Client: How does this starting design, an 87-residue minibinder, sit on its target, an archaeal ArnR1-like winged helix-turn-helix domain-containing protein?

Starting design: MSPEEARRLRRRVERAVRVVRKHRRAVLEVVGEDPVTHARVRRLLDDILEAGDRLEGPVSREEAEEIFRKGRLIIRLLKEELERDLQ

Target: MAKKRERLEVIFDILSAIRDEHNNIRPTRLLYRSNLSPQMFKEYTQELVEKGFVEKKELTDGNKSFTLTKKGFEFLEKYQVIIGFIHDFGL

A model of the two together, with the target as the first chain:
């Protein structure tokens, strides 16, 4: 059976989705990529913006997009080192 | 323990030691801001490497479990580091 993602995995999935869309992704696409409910998506993205990992930018058409900050990229790099160790150690 | 179990256990321990050797530098670079956490992770990594260097012949269950316990503790500390970064 599929397991519920842990908080760190969800955050990694969100941040990596932003990075993978050329550091610029519309909220509806990020919601889809996150595989979260709209309520959970709102909660996670609000936290990530508040903590300085992600920025919302207003586009010329009035819509928003998400981008990673330097802090967001640094977190992804740290996470990849740690998960690489965990997966390789994986007993 | 059967000879097959002993060989599997030895291989698991040898892999654990190789993984620690492969990742030691990068892991220590990412836990660098808290000197207490850094020192704990460094000691655990180095304990595993020293245990690997001393292995001769079959690995006892006790030796293997100590190495695996230290690896699990490293993983826990690394996850705690990520959670702290998110605070």
């Amino acid at each position: 059976m599929a397991k519920k993602r842990e908080r760190l995995e969800v955050i990694f999935d969100i941040l990596s989705a932003i990075r993978d869309e050329h550091n610029n992704i519309r909220p509806t696409r990020l919601l889809y990529r996150s595989n979260l409910s709209p309520q959970m998506f709102k909660e996670y993205t609000q936290e990530l913006v508040e903590k300085g990992f992600v920025e919302k930018k207003e586009l010329t058409d009035g819509n928003k997009s998400f981008t990673l900050t330097k802090k967001g990229f640094e977190f992804l790099e740290k996470y990849q080192v740690i998960i690489g160790f965990i997966h390789d150690f994986g007993l | 323990m059967s000879p097959e179990e002993a060989r599997r256990l030895r291989r698991r321990v040898e892999r654990a030691v190789r993984v620690v050797r492969k990742h030691r530098r990068a892991v220590l670079e990412v836990v660098g801001e808290d000197p207490v956490t850094h020192a704990r992770v460094r000691r655990l990594l180095d304990d595993i490497l020293e245990a690997g260097d001393r292995l001769e012949g079959p690995v006892s269950r006790e030796e293997a479990e100590e190495i695996f316990r230290k690896g699990r503790l490293i993983i826990r500390l690394l996850k705690e580091e990520l959670e702290r970064d998110l605070q």

Consultant: Binder helices 1 and 3 cover a hydrophobic stretch of target helix bearing V81, I82, F85, I86 and F89. Binder L82 and L86 reach further, to the target's L8, I11, F53 and F75, and salt bridges engage target R7, K78 and D88. All structures and binding outcomes here come from computed models, not measurements.

Client: What does L86I do, at the end of helix 3?

Consultant: Predicted binding is about the same. Isoleucine keeps leucine's contacts with target I11, F53 and F75 and the backbone hydrogen bond to K51, and adds R7. Either hydrophobic shape seems to fit. The start remains the running best, which changes only when a design improves on it.

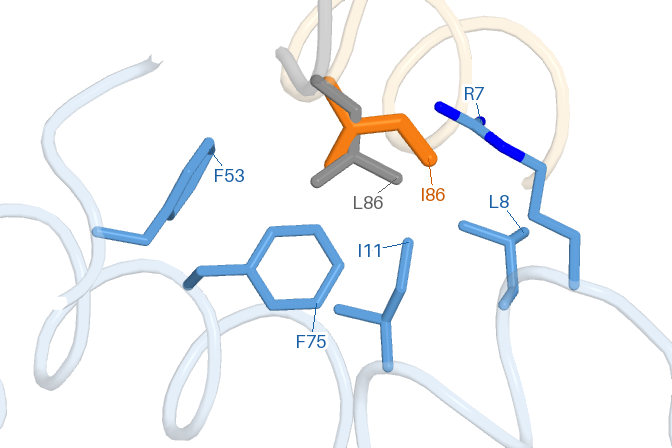
L86I beside target R7, L8, I11, F53 and F75, with the old side chain gray, the new one orange and target residues blue. Only one of the repeated predictions is pictured each time, with dashes for its possible hydrogen bonds; the description keeps to bonds found in a majority of the models.

Client: And K22R, in helix 1?

Consultant: The replacement is computed to be neutral. Both side chains are positive, and both form a salt bridge with target D88.

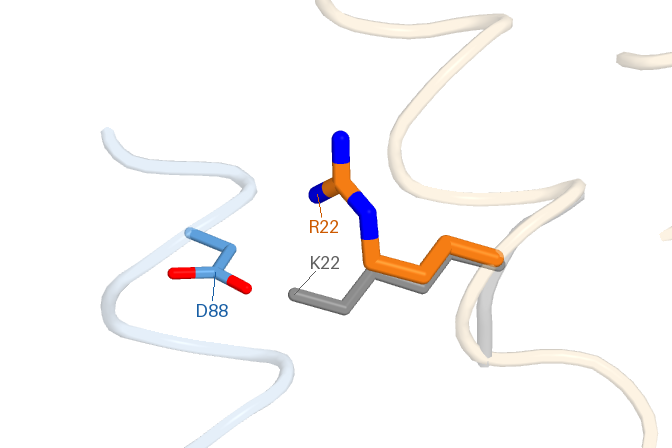
K22R beside target D88.

Client: What about E81W+Q87D?

Consultant: Predicted binding hardly moves. Binder W81 trades a salt bridge with target K78 for packing against K78 and I82, while D87 pairs with target K51. Salt bridges also appear elsewhere, but binder L86 loses its backbone hydrogen bond, so gains and losses may cancel.

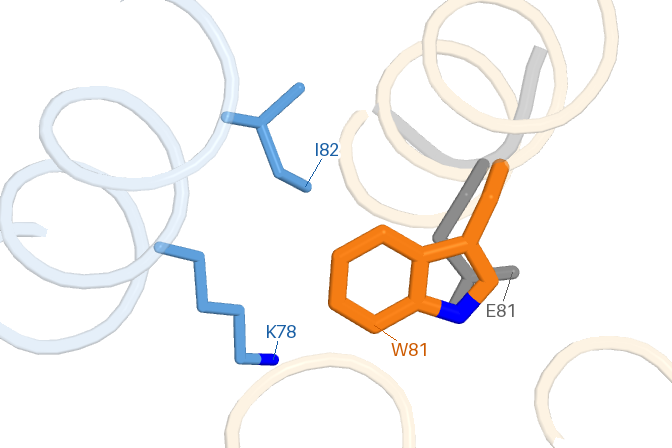
E81W beside target K78 and I82.

Client: How does H23M+L86Y fare?

Consultant: It is predicted to bind much like the start. Methionine stays against target F85 but gives up histidine's hydrogen bond to D88. The larger tyrosine spreads to target R7, E47 and L48 and hydrogen-bonds to E47, yet the pair brings no net benefit.

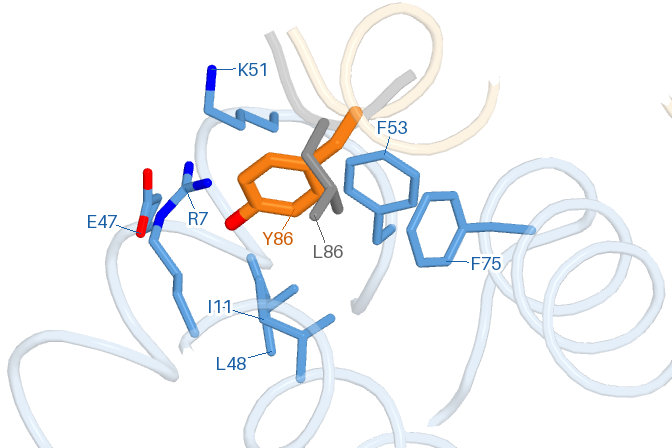
L86Y among target R7, I11, E47, L48, K51, F53 and F75.

Client: What happens with E81Q?

Consultant: This design is predicted to bind better and becomes the running best. The salt bridge to target K78 goes, and glutamine finds no lasting partner on the target. Elsewhere, binder A26 meets target V81 and binder K79 meets target L8. The helices may settle differently, though the contacts at position 81 don't explain the gain.

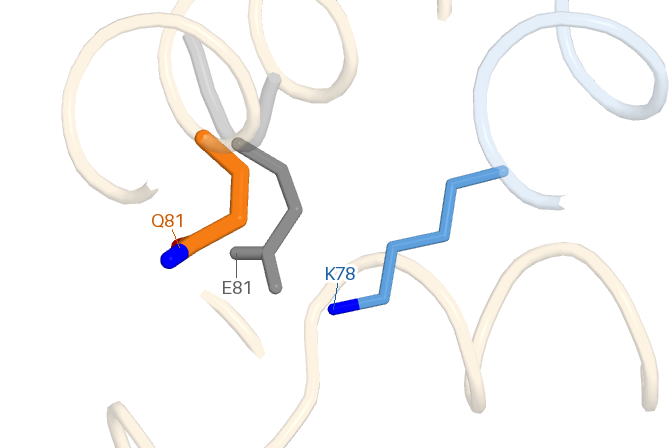
E81Q beside target K78.

Client: With Q81 carried forward, what about V30M+G71A?

Consultant: The computed effect is neutral. In helix 1, methionine adds target I82 to valine's contacts with K78 and V81. In helix 3, alanine's methyl group rests on target F89, which glycine only grazes.

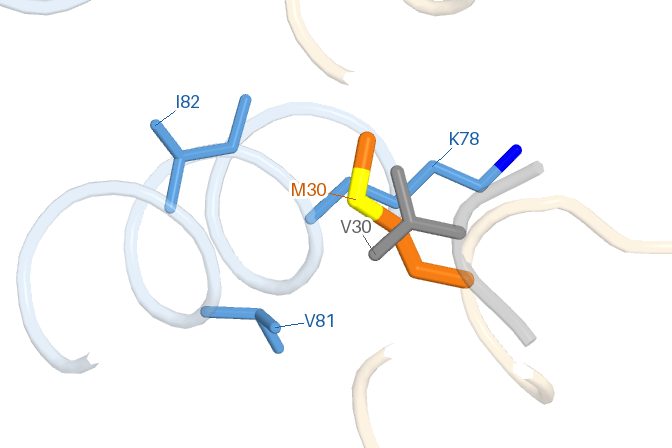
V30M beside target K78, V81 and I82.

Client: And A26V+G71I?

Consultant: Predicted binding stays level. Valine meets target V81 as alanine does, and isoleucine reaches target F89. Other contacts come and go, with binder V20 shifting from target F85 to F89, so the extra bulk seems merely to redistribute packing.

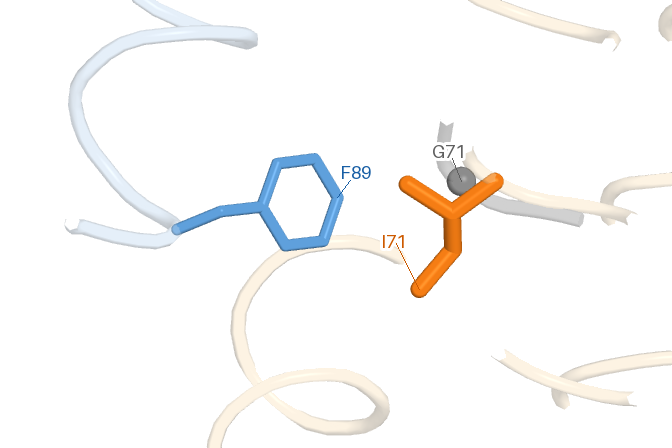
G71I beside target F89.

Client: What does V30M do alone?

Consultant: It is computed to be unfavorable. Methionine reaches target I82 but leaves V81, and binder L82 loses its own contact with target I82. The longer chain may disturb that packing, and G71A may offset the cost in the earlier pair.

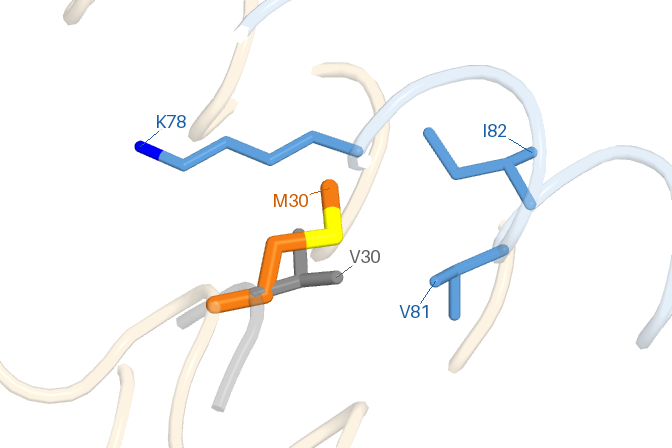
V30M with target K78, V81 and I82.

Client: How about A26Y, in helix 1?

Consultant: The design is predicted to bind worse. Alanine sits against target V81, whereas tyrosine only brushes it. Since valine also keeps that contact, the ring is probably too large for the spot.

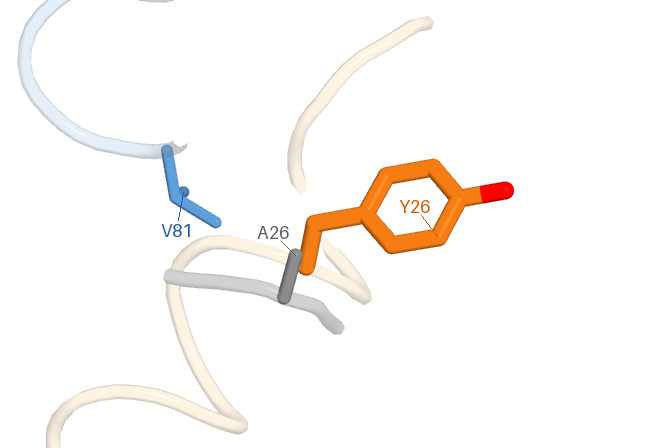
A26Y beside target V81.

Client: What comes of A16L+D85Q?

Consultant: Together they are computed to be unfavorable. Leucine keeps alanine's contact with target F89, while glutamine lies against target K78 without aspartate's salt bridge. Lost charge pairing or added bulk could be responsible, as neither replacement is isolated.

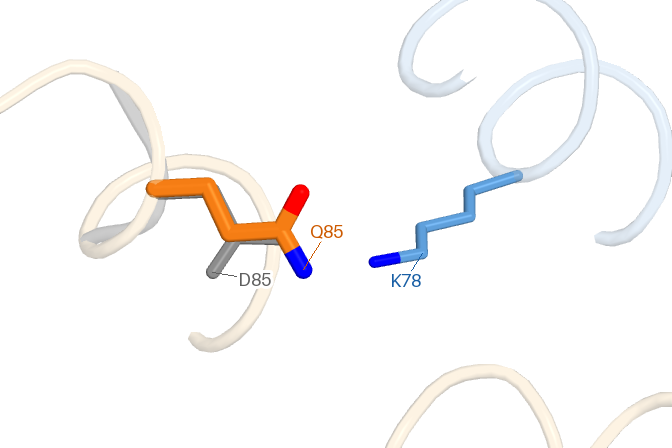
D85Q beside target K78.

Client: And L82I, in helix 3?

Consultant: Worse binding is predicted. Isoleucine touches the same target residues, L8, F75, K78, Y79 and I82, but binder L86 loses target I11. Branching closer to the backbone may nudge the next helical turn out of place.

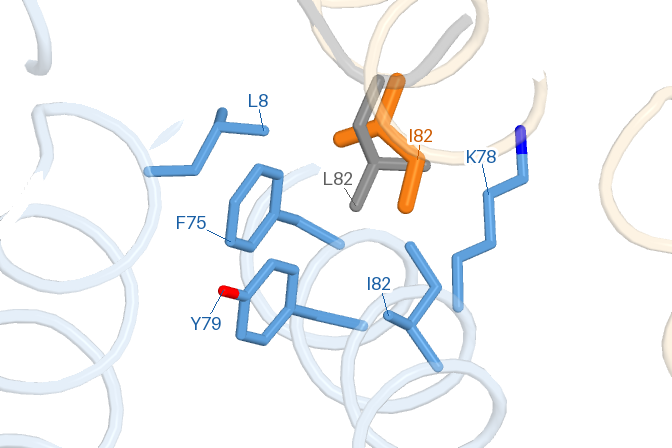
L82I among target L8, F75, K78, Y79 and I82.

Client: What about its neighbor, E83F?

Consultant: That replacement is computed to be unfavorable. Phenylalanine still lies against target R7 and L8 but cannot form glutamate's salt bridge with R7, and binder K79 loses target I82. A negative charge appears to suit this site.

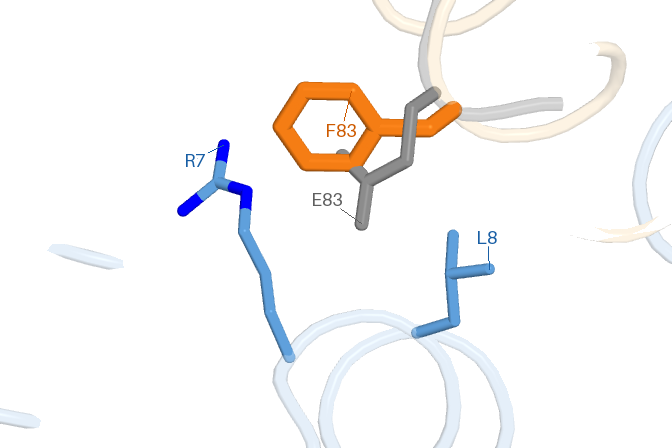
E83F beside target R7 and L8.

Client: How does H23Y+L78E compare?

Consultant: It is predicted to bind about as well as the running best. Tyrosine keeps histidine's contact with target F85 and hydrogen bond to D88, and adds one to the G84 backbone. Glutamate still touches target I82, although a charge beside that hydrophobic residue could mask a gain.

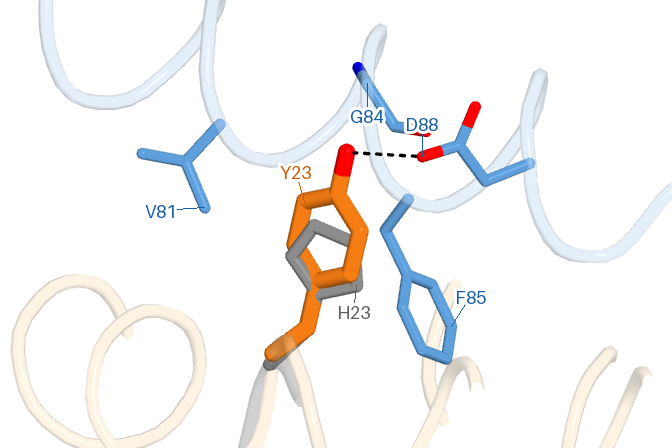
H23Y beside target V81, G84, F85 and D88.

Client: And L78D+D85N?

Consultant: No real change is predicted. Aspartate retains leucine's contact with target I82, while asparagine loses the salt bridge to target K78. That bridge therefore seems dispensable, at least in this pairing.

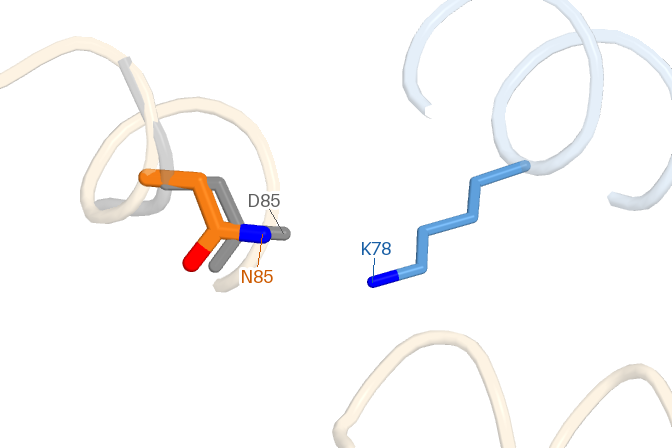
D85N beside target K78.

Client: What does H23F+G32R do?

Consultant: The pair is computed to be favorable, making a new running best. Phenylalanine gives up the hydrogen bond to target D88 and lies across G84, F85 and D88. Glycine's lack of a side chain plausibly leaves room for a flat ring. Binder position 32, in a loop, has no stable target contact before or after, but its contribution cannot be separated out.

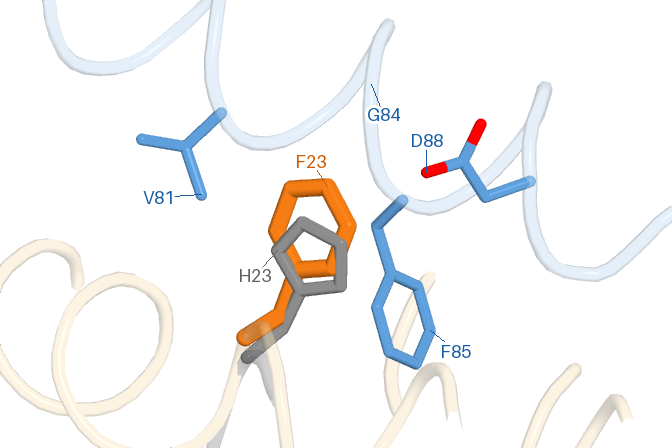
H23F beside target V81, G84, F85 and D88.

Client: Building on that, what about V20M+V30D?

Consultant: Predicted binding is essentially unchanged. Methionine extends from target F85 to F89, while aspartate keeps target K78 but loses V81. The salt bridge to target D88 passes from binder K22 to R15. Hydrophobic contact gained in one place may be paid for in another.

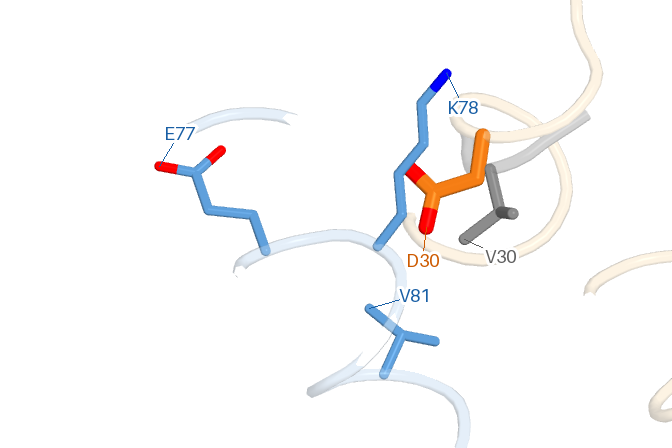
V30D beside target E77, K78 and V81.

Client: And V19A+K79F?

Consultant: This one is predicted to bind better and takes over as the running best. Alanine keeps valine's contacts with target F85, D88 and F89. Phenylalanine gives up lysine's salt bridge with target E6, keeps L8 and I82, and adds I86. Binder R15 and V20 also gain target G90 and F89, respectively. The ring may suit that hydrophobic patch and alanine may let helix 1 approach, but the credit belongs to the pair.

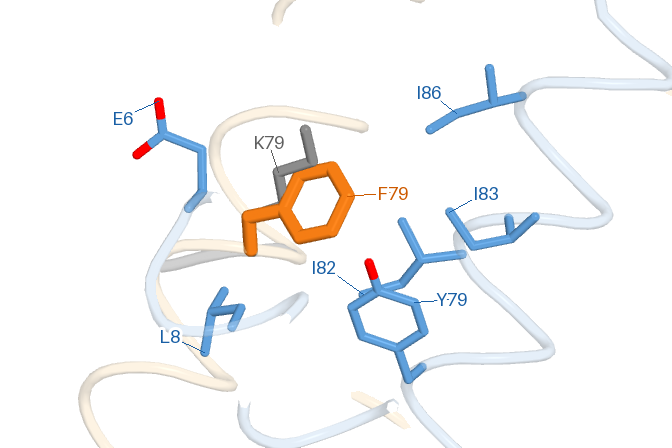
K79F among target E6, L8, Y79, I82, I83 and I86.

Client: From there, how does I67M+L78S fare?

Consultant: It is computed to be neutral. Either residue at binder position 67 only skims target F89, and serine touches target I82 as leucine does. Binder position 78 again looks tolerant.

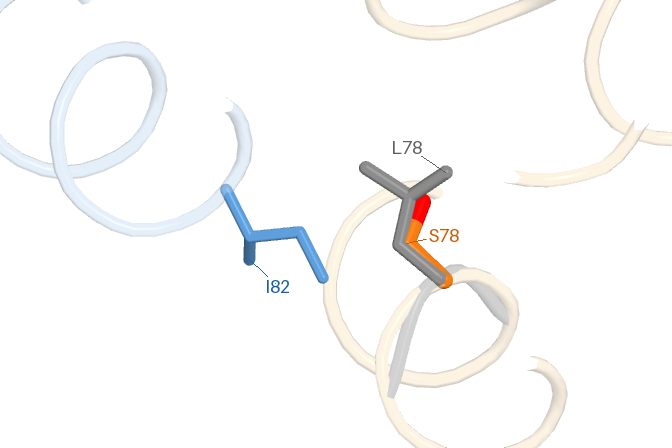
L78S beside target I82.

Client: What about G71I+Q87W?

Consultant: The design is predicted to bind worse. Isoleucine presses on target F85 and F89, but binder R15, V20 and I74 lose target G90, F89 and F85, respectively. The terminal tryptophan, like glutamine, scarcely reaches the target. Crowding is possible, though G71I is tolerated alongside A26V in an earlier design and cannot be blamed alone.

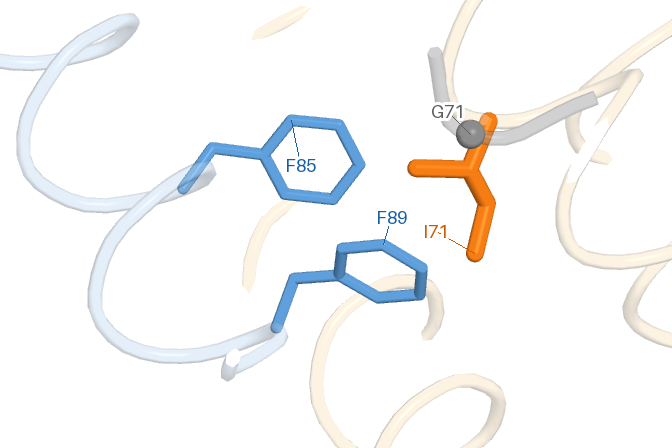
G71I beside target F85 and F89.

Client: Which design is best overall?

Consultant: The one carrying V19A+H23F+G32R+K79F+E81Q. It is predicted to bind far better than the start, and its interface is modelled with confidence.

Its sequence is: MSPEEARRLRRRVERAVRAVRKFRRAVLEVVREDPVTHARVRRLLDDILEAGDRLEGPVSREEAEEIFRKGRLIIRLLFEQLERDLQ

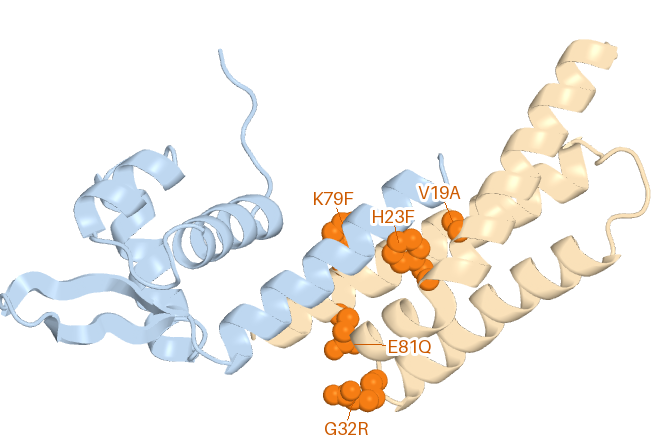
The whole final complex, with the target pale blue, the binder pale orange and side chains that differ from the start as orange spheres.

Client: So what does this target want from a binder?

Consultant: The predictions favor close hydrophobic cover of the target helix from V81 to F89. Binder helix 1 supplies small residues at 16, 19 and 26, valines at 20, 27 and 30, and phenylalanine at 23. Helix 3 supplies I74, I75 and F79, then leucine at 82 and a hydrophobic residue at 86 for the patch around target F75. The support for binder A19, F23 and F79 comes only from paired replacements.

Around that core, the favored design has neutral glutamine at 81, a positive residue at 22 for target D88, and acids at 83 and 85 for target R7 and K78, with the acid at 85 less clearly needed. Binder position 78 accepts polar side chains in the pairs seen. The predictions argue against tyrosine at 26, methionine alone at 30, isoleucine at 82 and phenylalanine at 83, as well as A16L+D85Q and G71I+Q87W. Fit appears to matter more than added bulk or extra polar bonds.